# Side-chain replacements in a minibinder against a ketosteroid isomerase-like protein

The target was a ketosteroid isomerase-like protein from Pseudomonadota.

Target sequence: MGADMETRLRALEDEAEIQRLAARFSDAVNERDVVAFRSLWADQDAVWEIGEPLPPRSEGRDAIVGMLEGLFVVKHYFMQMTHTGVIDIDGDRATARFAIREHGRGEDTFYDDELVRQPDGWRFRRRSYLYRFLDQGPFPGNTYPVRPR

Starting binder: LEEKKKRYEALKERVKNVQTPEEARDLVQEAFKLIKEVVAAGDSPEVKELQTLISDAFLDAIDVYFEKKNQ

A model of the two together, with the target as the first chain:
């Protein structure tokens, strides 16, 4: 019971941490918090993949931050909502899939993720962004600042 | 900055003449690379204006990509 209970508690803690990591990703993107965004990625071998026609692969945390900064230039409004993910944990590695809704370009997408446990917590090793729906029109309506720039 | 303006003008013209989704994809990626280079050049009014122009070409190329992909 004791060792079995500890194993079950760790599994729950790991799932909760991975769900929070995905939520922190959307929060960092929505707030344009590049420092927080960078911190979500593995120290080594991090890869961000985005579907065509965008550049398909950013390798390493610096390239990943550069990709994000470029995306901010092309979008003056952007809001990402991450839904609860389907998570599979295997020791110090995990895979996940998160359904994503984005407002500002009208996208329904998925992230397929690979995660690794580092000494200071779980991190994204690979995030692959897959389109399901794209609205190509201009963003209708009005935007309001949530936080001054 | 003058070299980046020339690259923008060439890119804008190429987007008008795209025939395939692969050509549009390549132009999207070229525009994105150019945006990152212009962002690194600073935030003067001239740089900001060029960012806007390249962003418009980038979005046009994306629209063309999906238009051609759906044909």

All structures and binding changes here were predicted computationally, not measured in the lab.

## Candidate 1: Arg14Lys and Gln51Asn

Binder Arg14, in helix 1, had no stable target contact, while Gln51, in helix 3, rested against target Val73. The pair left predicted affinity essentially as it was, and the starting design remained the running best. The shorter Asn51 still reached Val73, and Lys14 stayed clear.

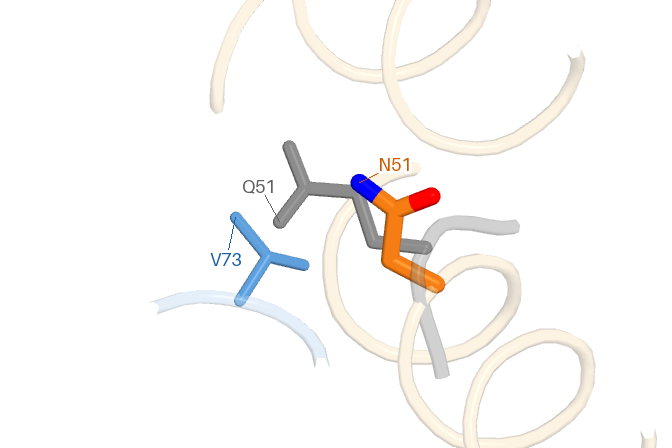
Gln51Asn beside target Val73, with the old side chain in gray, the new one in orange and the target in blue. The close-ups each come from a single predicted structure, whose polar contacts are dashed; the description keeps to bonds found in a majority of the models.

## Candidate 2: Arg25Asp

Arg25, in binder helix 2, lay against target loop residues Glu52 and Pro53, forming a salt bridge with the glutamate. Introduced here, aspartate was a setback for predicted binding. It still touched Pro53 but put a negative charge near Glu52, probably turning attraction into repulsion.

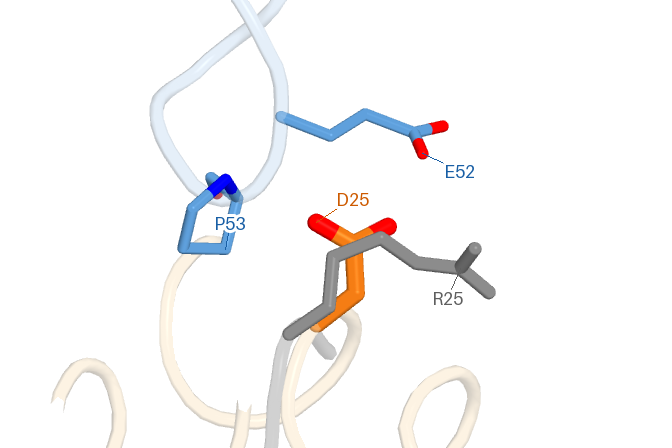
Arg25Asp with target Glu52 and Pro53.

## Candidate 3: Glu9Ala

Glu9, in binder helix 1, made no lasting contact with the target. According to the model, alanine left binding about unchanged. It made no contact either, consistent with a position outside the interface.

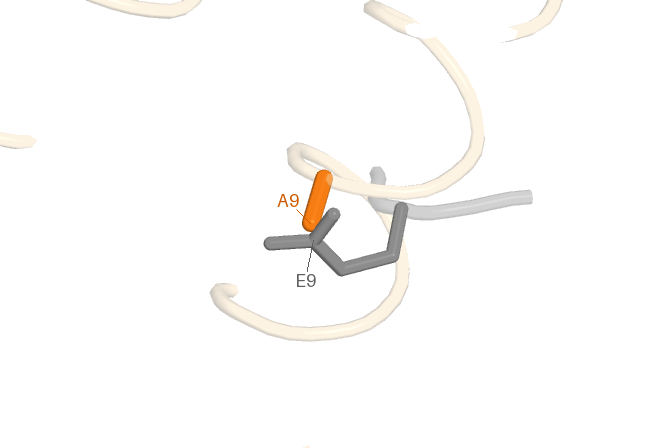
Glu9Ala, with no target residue near enough to draw.

## Candidate 4: Gln29Glu and Ile62Glu

Binder Gln29, in helix 2, hydrogen-bonded to the backbone of target Pro53 and leaned on Leu54 and Pro55; binder Ile62, in helix 3, also met Pro53. The replacements left a weaker predicted binder.

Glu29 retained only Pro55. Glu62 kept Pro53 and formed a salt bridge with target Arg105, while binder Asp63 gained a backbone hydrogen bond to target Gln136. Losing the amide that donated to the loop backbone may have outweighed these gains, though neither replacement was tested alone.

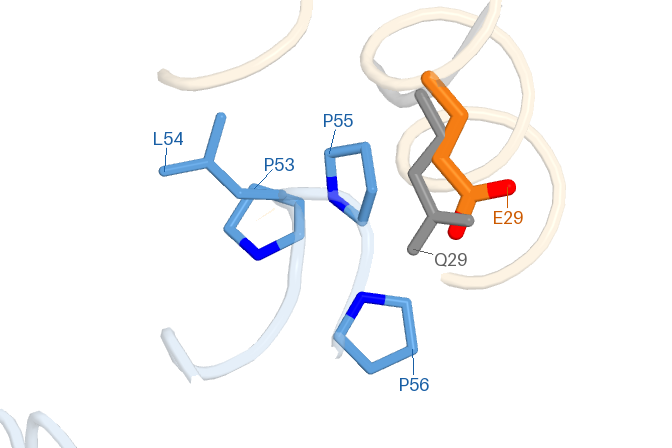
Gln29Glu with target Pro53, Leu54, Pro55 and Pro56.

## Candidate 5: Lys36Ala

Lys36, in binder helix 2, grazed Gly66 and Gly70 on a target helix. The alanine variant seemed, in the model, to bind about as strongly as the running best. Those faint contacts disappeared, so they had probably contributed little.

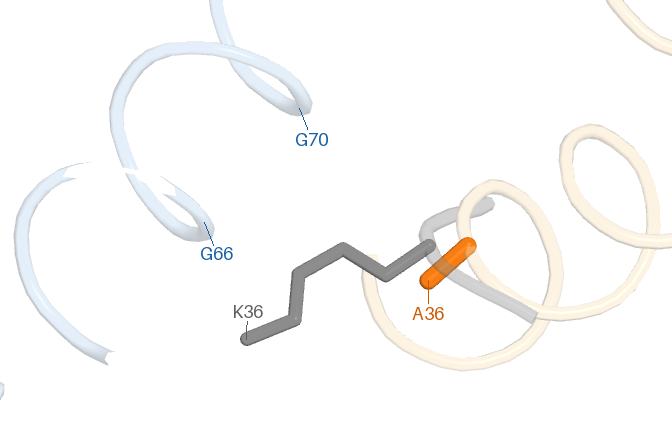
Lys36Ala with target Gly66 and Gly70.

## Candidate 6: Phe32His

Phe32, in binder helix 2, nestled between Pro55 of the target loop and Met67, Gly70 and Leu71 of the target helix. Histidine weakened predicted affinity. It gained a hydrogen bond to the Met67 backbone but lost Leu71, and a smaller, polar ring was likely a poor match for this greasy patch.

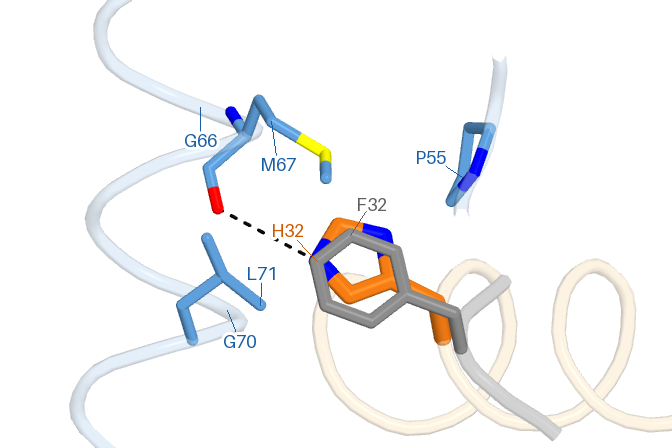
Phe32His with target Pro55, Met67, Gly70 and Leu71.

## Candidate 7: Lys69Thr

Lys69, in binder helix 3, had no persistent target partner. Threonine was a neutral change for predicted binding. It found no partner either, and although binder Ile62 slipped off target Pro53, that carried no evident cost.

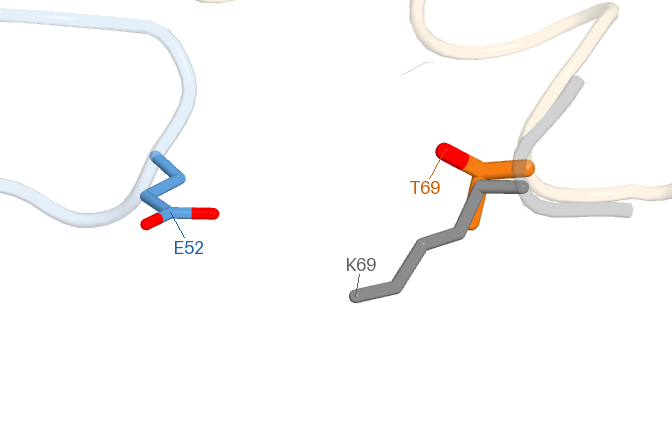
Lys69Thr with target Glu52.

## Candidate 8: Ile35Tyr and Phe58Asn

Binder Ile35, in helix 2, covered target Val73 and Val74, and Phe58, in helix 3, bridged target Leu54 and Val74. According to the model, the pair decreased binding sharply. No reliable complex emerged to inspect. Tyrosine may have crowded the valines, or asparagine may have been too polar for this surface.

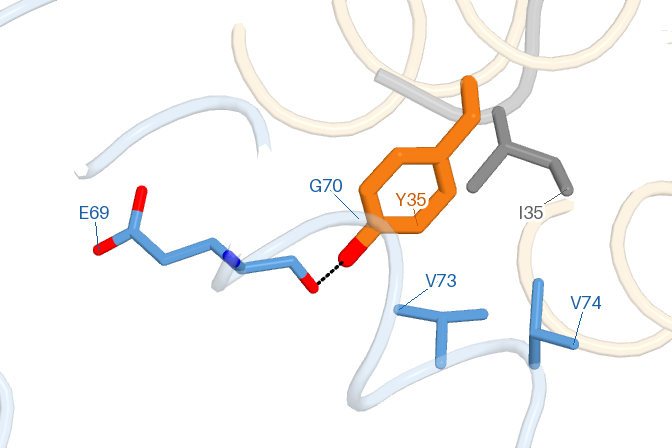
Ile35Tyr with target Glu69, Gly70, Val73 and Val74.

## Candidate 9: Phe58Val

Here the binder ring spanning target Leu54 and Val74 was replaced alone. Valine left an about equally good predicted binder. It held only Val74, and binder Ser55 lost that residue, but binder Phe32 picked up Leu54 and Val74, and binder Leu59 also reached Val74. Neighbours apparently compensated for the smaller hydrophobic side chain.

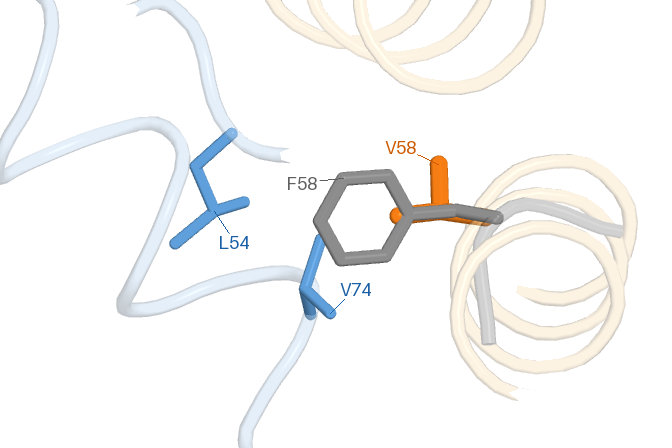
Phe58Val with target Leu54 and Val74.

## Candidate 10: Ile54Leu and Phe66Tyr

In binder helix 3, Ile54 made no steady target contact, while Phe66 sat against target Pro53 and the strand residue Leu134. The variant was predicted to bind more strongly and became the running best, carrying both replacements forward.

Tyr66 kept those partners and added target Gln136, a plausible neighbour for a hydroxyl-bearing ring. The binder's new Leu54 stayed off the target, but an indirect contribution could not be excluded.

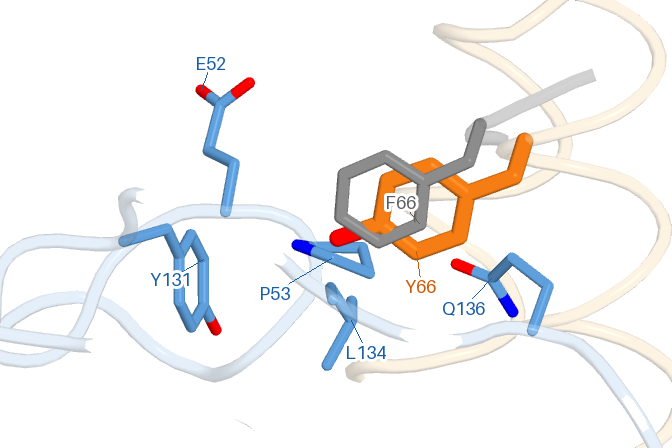
Phe66Tyr with target Pro53, Leu134 and Gln136.

## Candidate 11: Lys36Asn and Gln51Ile

Binder Lys36 now brushed target Gly66, Met67 and Gly70, and Gln51 lay on target Val73. The pair greatly weakened predicted affinity. Asn36 only grazed Gly70 and Ile51 only grazed Val73, although binder Val39 settled onto Val73. These modest shifts did not explain so large a loss.

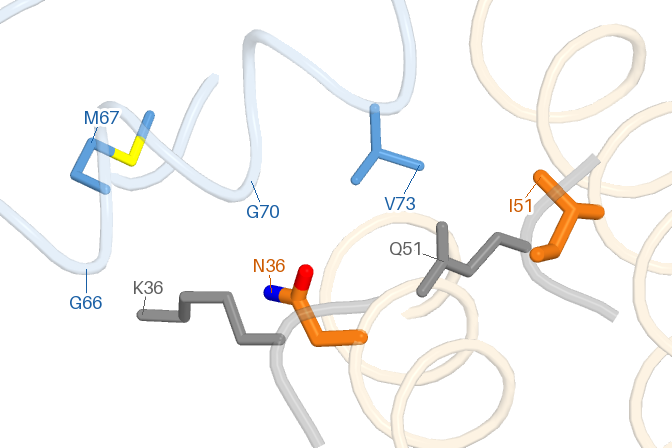
Lys36Asn and Gln51Ile with target Gly66, Met67, Gly70 and Val73.

## Candidate 12: Phe32Arg and Val39Ala

Binder Phe32 occupied the patch around target Pro55, Met67 and Leu71, while Val39, further along helix 2, skimmed target Val73. Together the replacements were a major setback for predicted binding, and the model could not place the binder with confidence. Burying a charge in that patch was the likelier cause, in keeping with the histidine result, but Ala39 may have contributed.

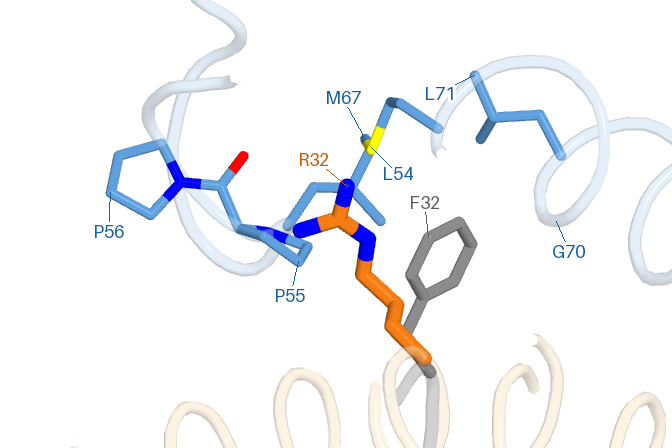
Phe32Arg, overlaid on the earlier design's pose, with target Pro55, Met67, Gly70 and Leu71.

## Candidate 13: Phe58Met and Asp63Trp

In binder helix 3, Phe58 contacted target Leu54 and Val74, and Asp63 lightly touched target Gln136. According to the model, binding decreased steeply, with no dependable pose. Since valine had been tolerated at 58, I would suspect the bulky tryptophan, although the pair could not be separated.

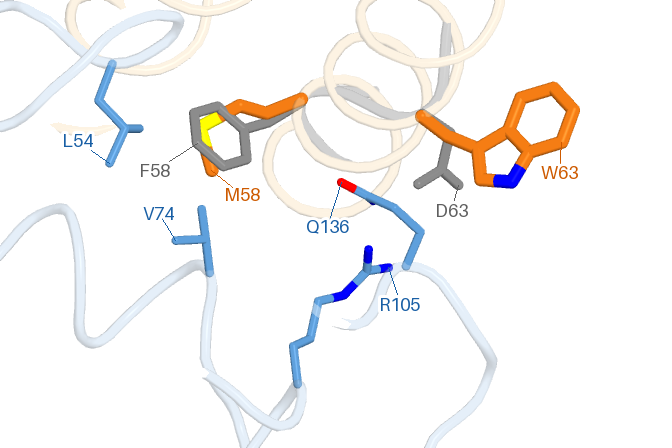
Phe58Met and Asp63Trp, overlaid on the earlier design's pose, with target Leu54, Val74, Arg105 and Gln136.

## Candidate 14: Leu59Phe

Leu59, in binder helix 3, just reached target Val74 and Arg105. Phenylalanine left a much weaker predicted binder. The ring pressed more fully against both residues, so contacts alone did not account for the loss; perhaps its rigid bulk disturbed the seating of the helix.

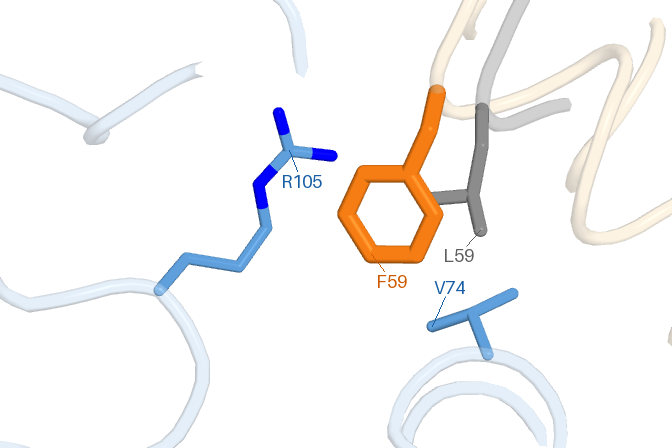
Leu59Phe with target Val74 and Arg105.

## Candidate 15: Gln29Lys and Tyr66Phe

Binder Gln29 now hydrogen-bonded to the backbone of target Pro53 and Leu54, and Tyr66 touched target Pro53, Leu134 and Gln136. The variant appeared, in the model, to bind far less strongly than the running best.

Lys29 lay against target Leu54 and Pro55 without those hydrogen bonds, and Phe66 lost Gln136. As with Glu29, losing the grip on the loop backbone probably hurt, though the reversal at 66 could share the blame.

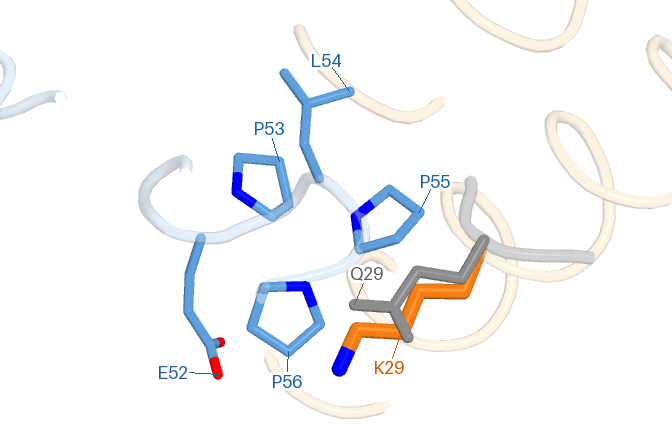
Gln29Lys with target Pro53, Leu54 and Pro55.

## Candidate 16: Phe32Met

Binder Phe32 still sat among target Pro55, Met67, Gly70 and Leu71. Methionine improved predicted affinity and was carried into the new running best. It kept those contacts and extended to target Val74. Being nonpolar yet flexible, it probably followed the surface better than a flat ring, without the polarity of histidine or arginine.

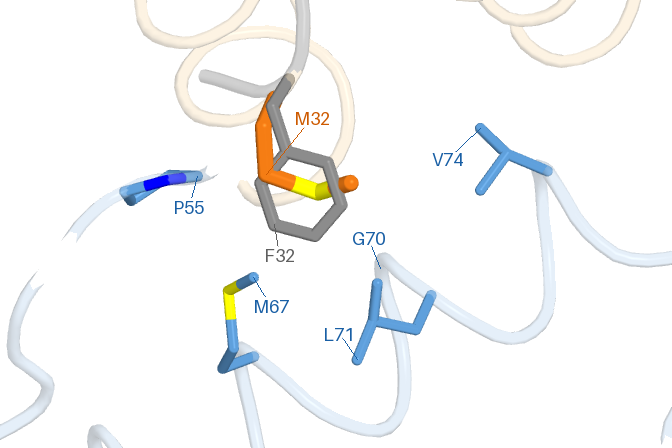
Phe32Met with target Pro55, Met67, Gly70, Leu71 and Val74.

## Candidate 17: Leu59Met and Ile62Leu

Binder Leu59 brushed target Val74, and Ile62 rested on target Pro53. The pair was roughly neutral for predicted binding and was not kept. Met59 remained marginal, while Leu62 added target Arg105 and binder Tyr66 lost Pro53, possibly an even trade.

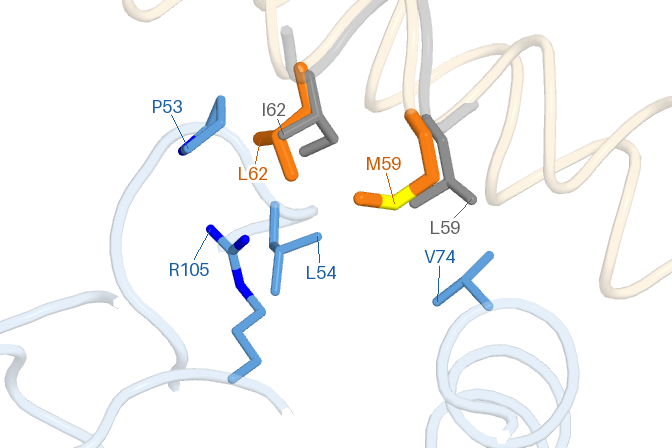
Leu59Met and Ile62Leu with target Pro53, Leu54, Val74 and Arg105.

## Candidate 18: Lys36Gln and Val39Ile

Binder Lys36 now lay against target Gly66 and Met67, and Val39 only skimmed target Glu69 and Val73. According to the model, the pair increased binding, and both entered the running best.

Gln36 retained only Gly66, whereas Ile39 sat firmly on Glu69 and Val73. Isoleucine's extra carbon plausibly closed a gap, though its effect was not isolated.

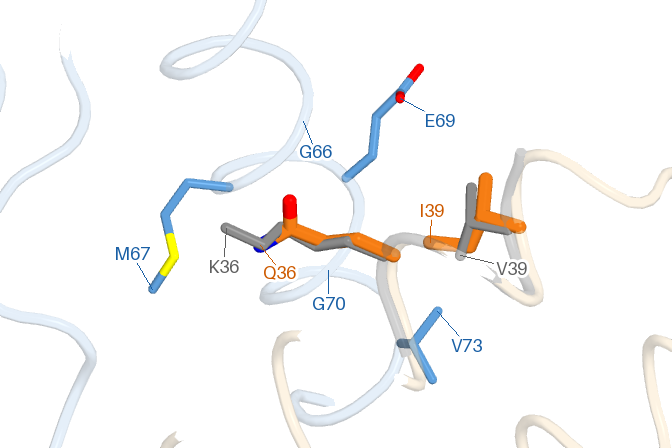
Lys36Gln and Val39Ile with target Gly66, Met67, Glu69, Gly70 and Val73.

## What the target favored

The best design overall was candidate 18, carrying Phe32Met, Lys36Gln, Val39Ile, Ile54Leu and Phe66Tyr. It had a confidently modelled interface and was predicted to bind far better than the start.

Final binder: LEEKKKRYEALKERVKNVQTPEEARDLVQEAMKLIQEVIAAGDSPEVKELQTLLSDAFLDAIDVYYEKKNQ

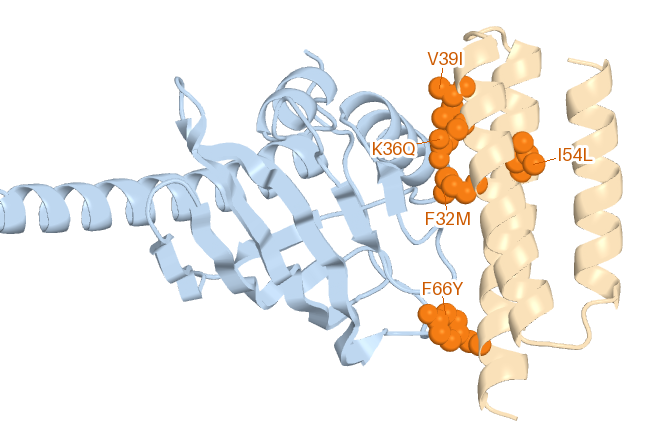
The final complex, with the target in pale blue, the binder in pale orange and side chains that differ from the start as orange spheres.

The predictions favored a binder whose helices 2 and 3 gripped the target's Glu52–Pro55 loop and covered its Gly66–Val74 helix. At the loop, they favored a positive charge at binder position 25 facing Glu52, glutamine at 29 bonding to the backbone, and nonpolar packing from Val28, Ile62 and Tyr65. At the helix, they favored flexible, hydrophobic methionine at 32, supported by isoleucines at 35 and 39 and a hydrophobic residue at 58. At the rim of the final model, binder Tyr66 met target Pro53 and Leu134, binder Asp63 paired with target Arg105, and binder Ser55 hydrogen-bonded to the target's Val73 backbone.

The predictions argued against an acid at binder position 25, a polar side chain at 32 and an aromatic ring at 59. Paired replacements also cast doubt on charges at 29 and bulk at 35 or 63. Extra contacts alone did not ensure better predicted binding, and replacements at 9, 14 and 69, off the interface, made little difference.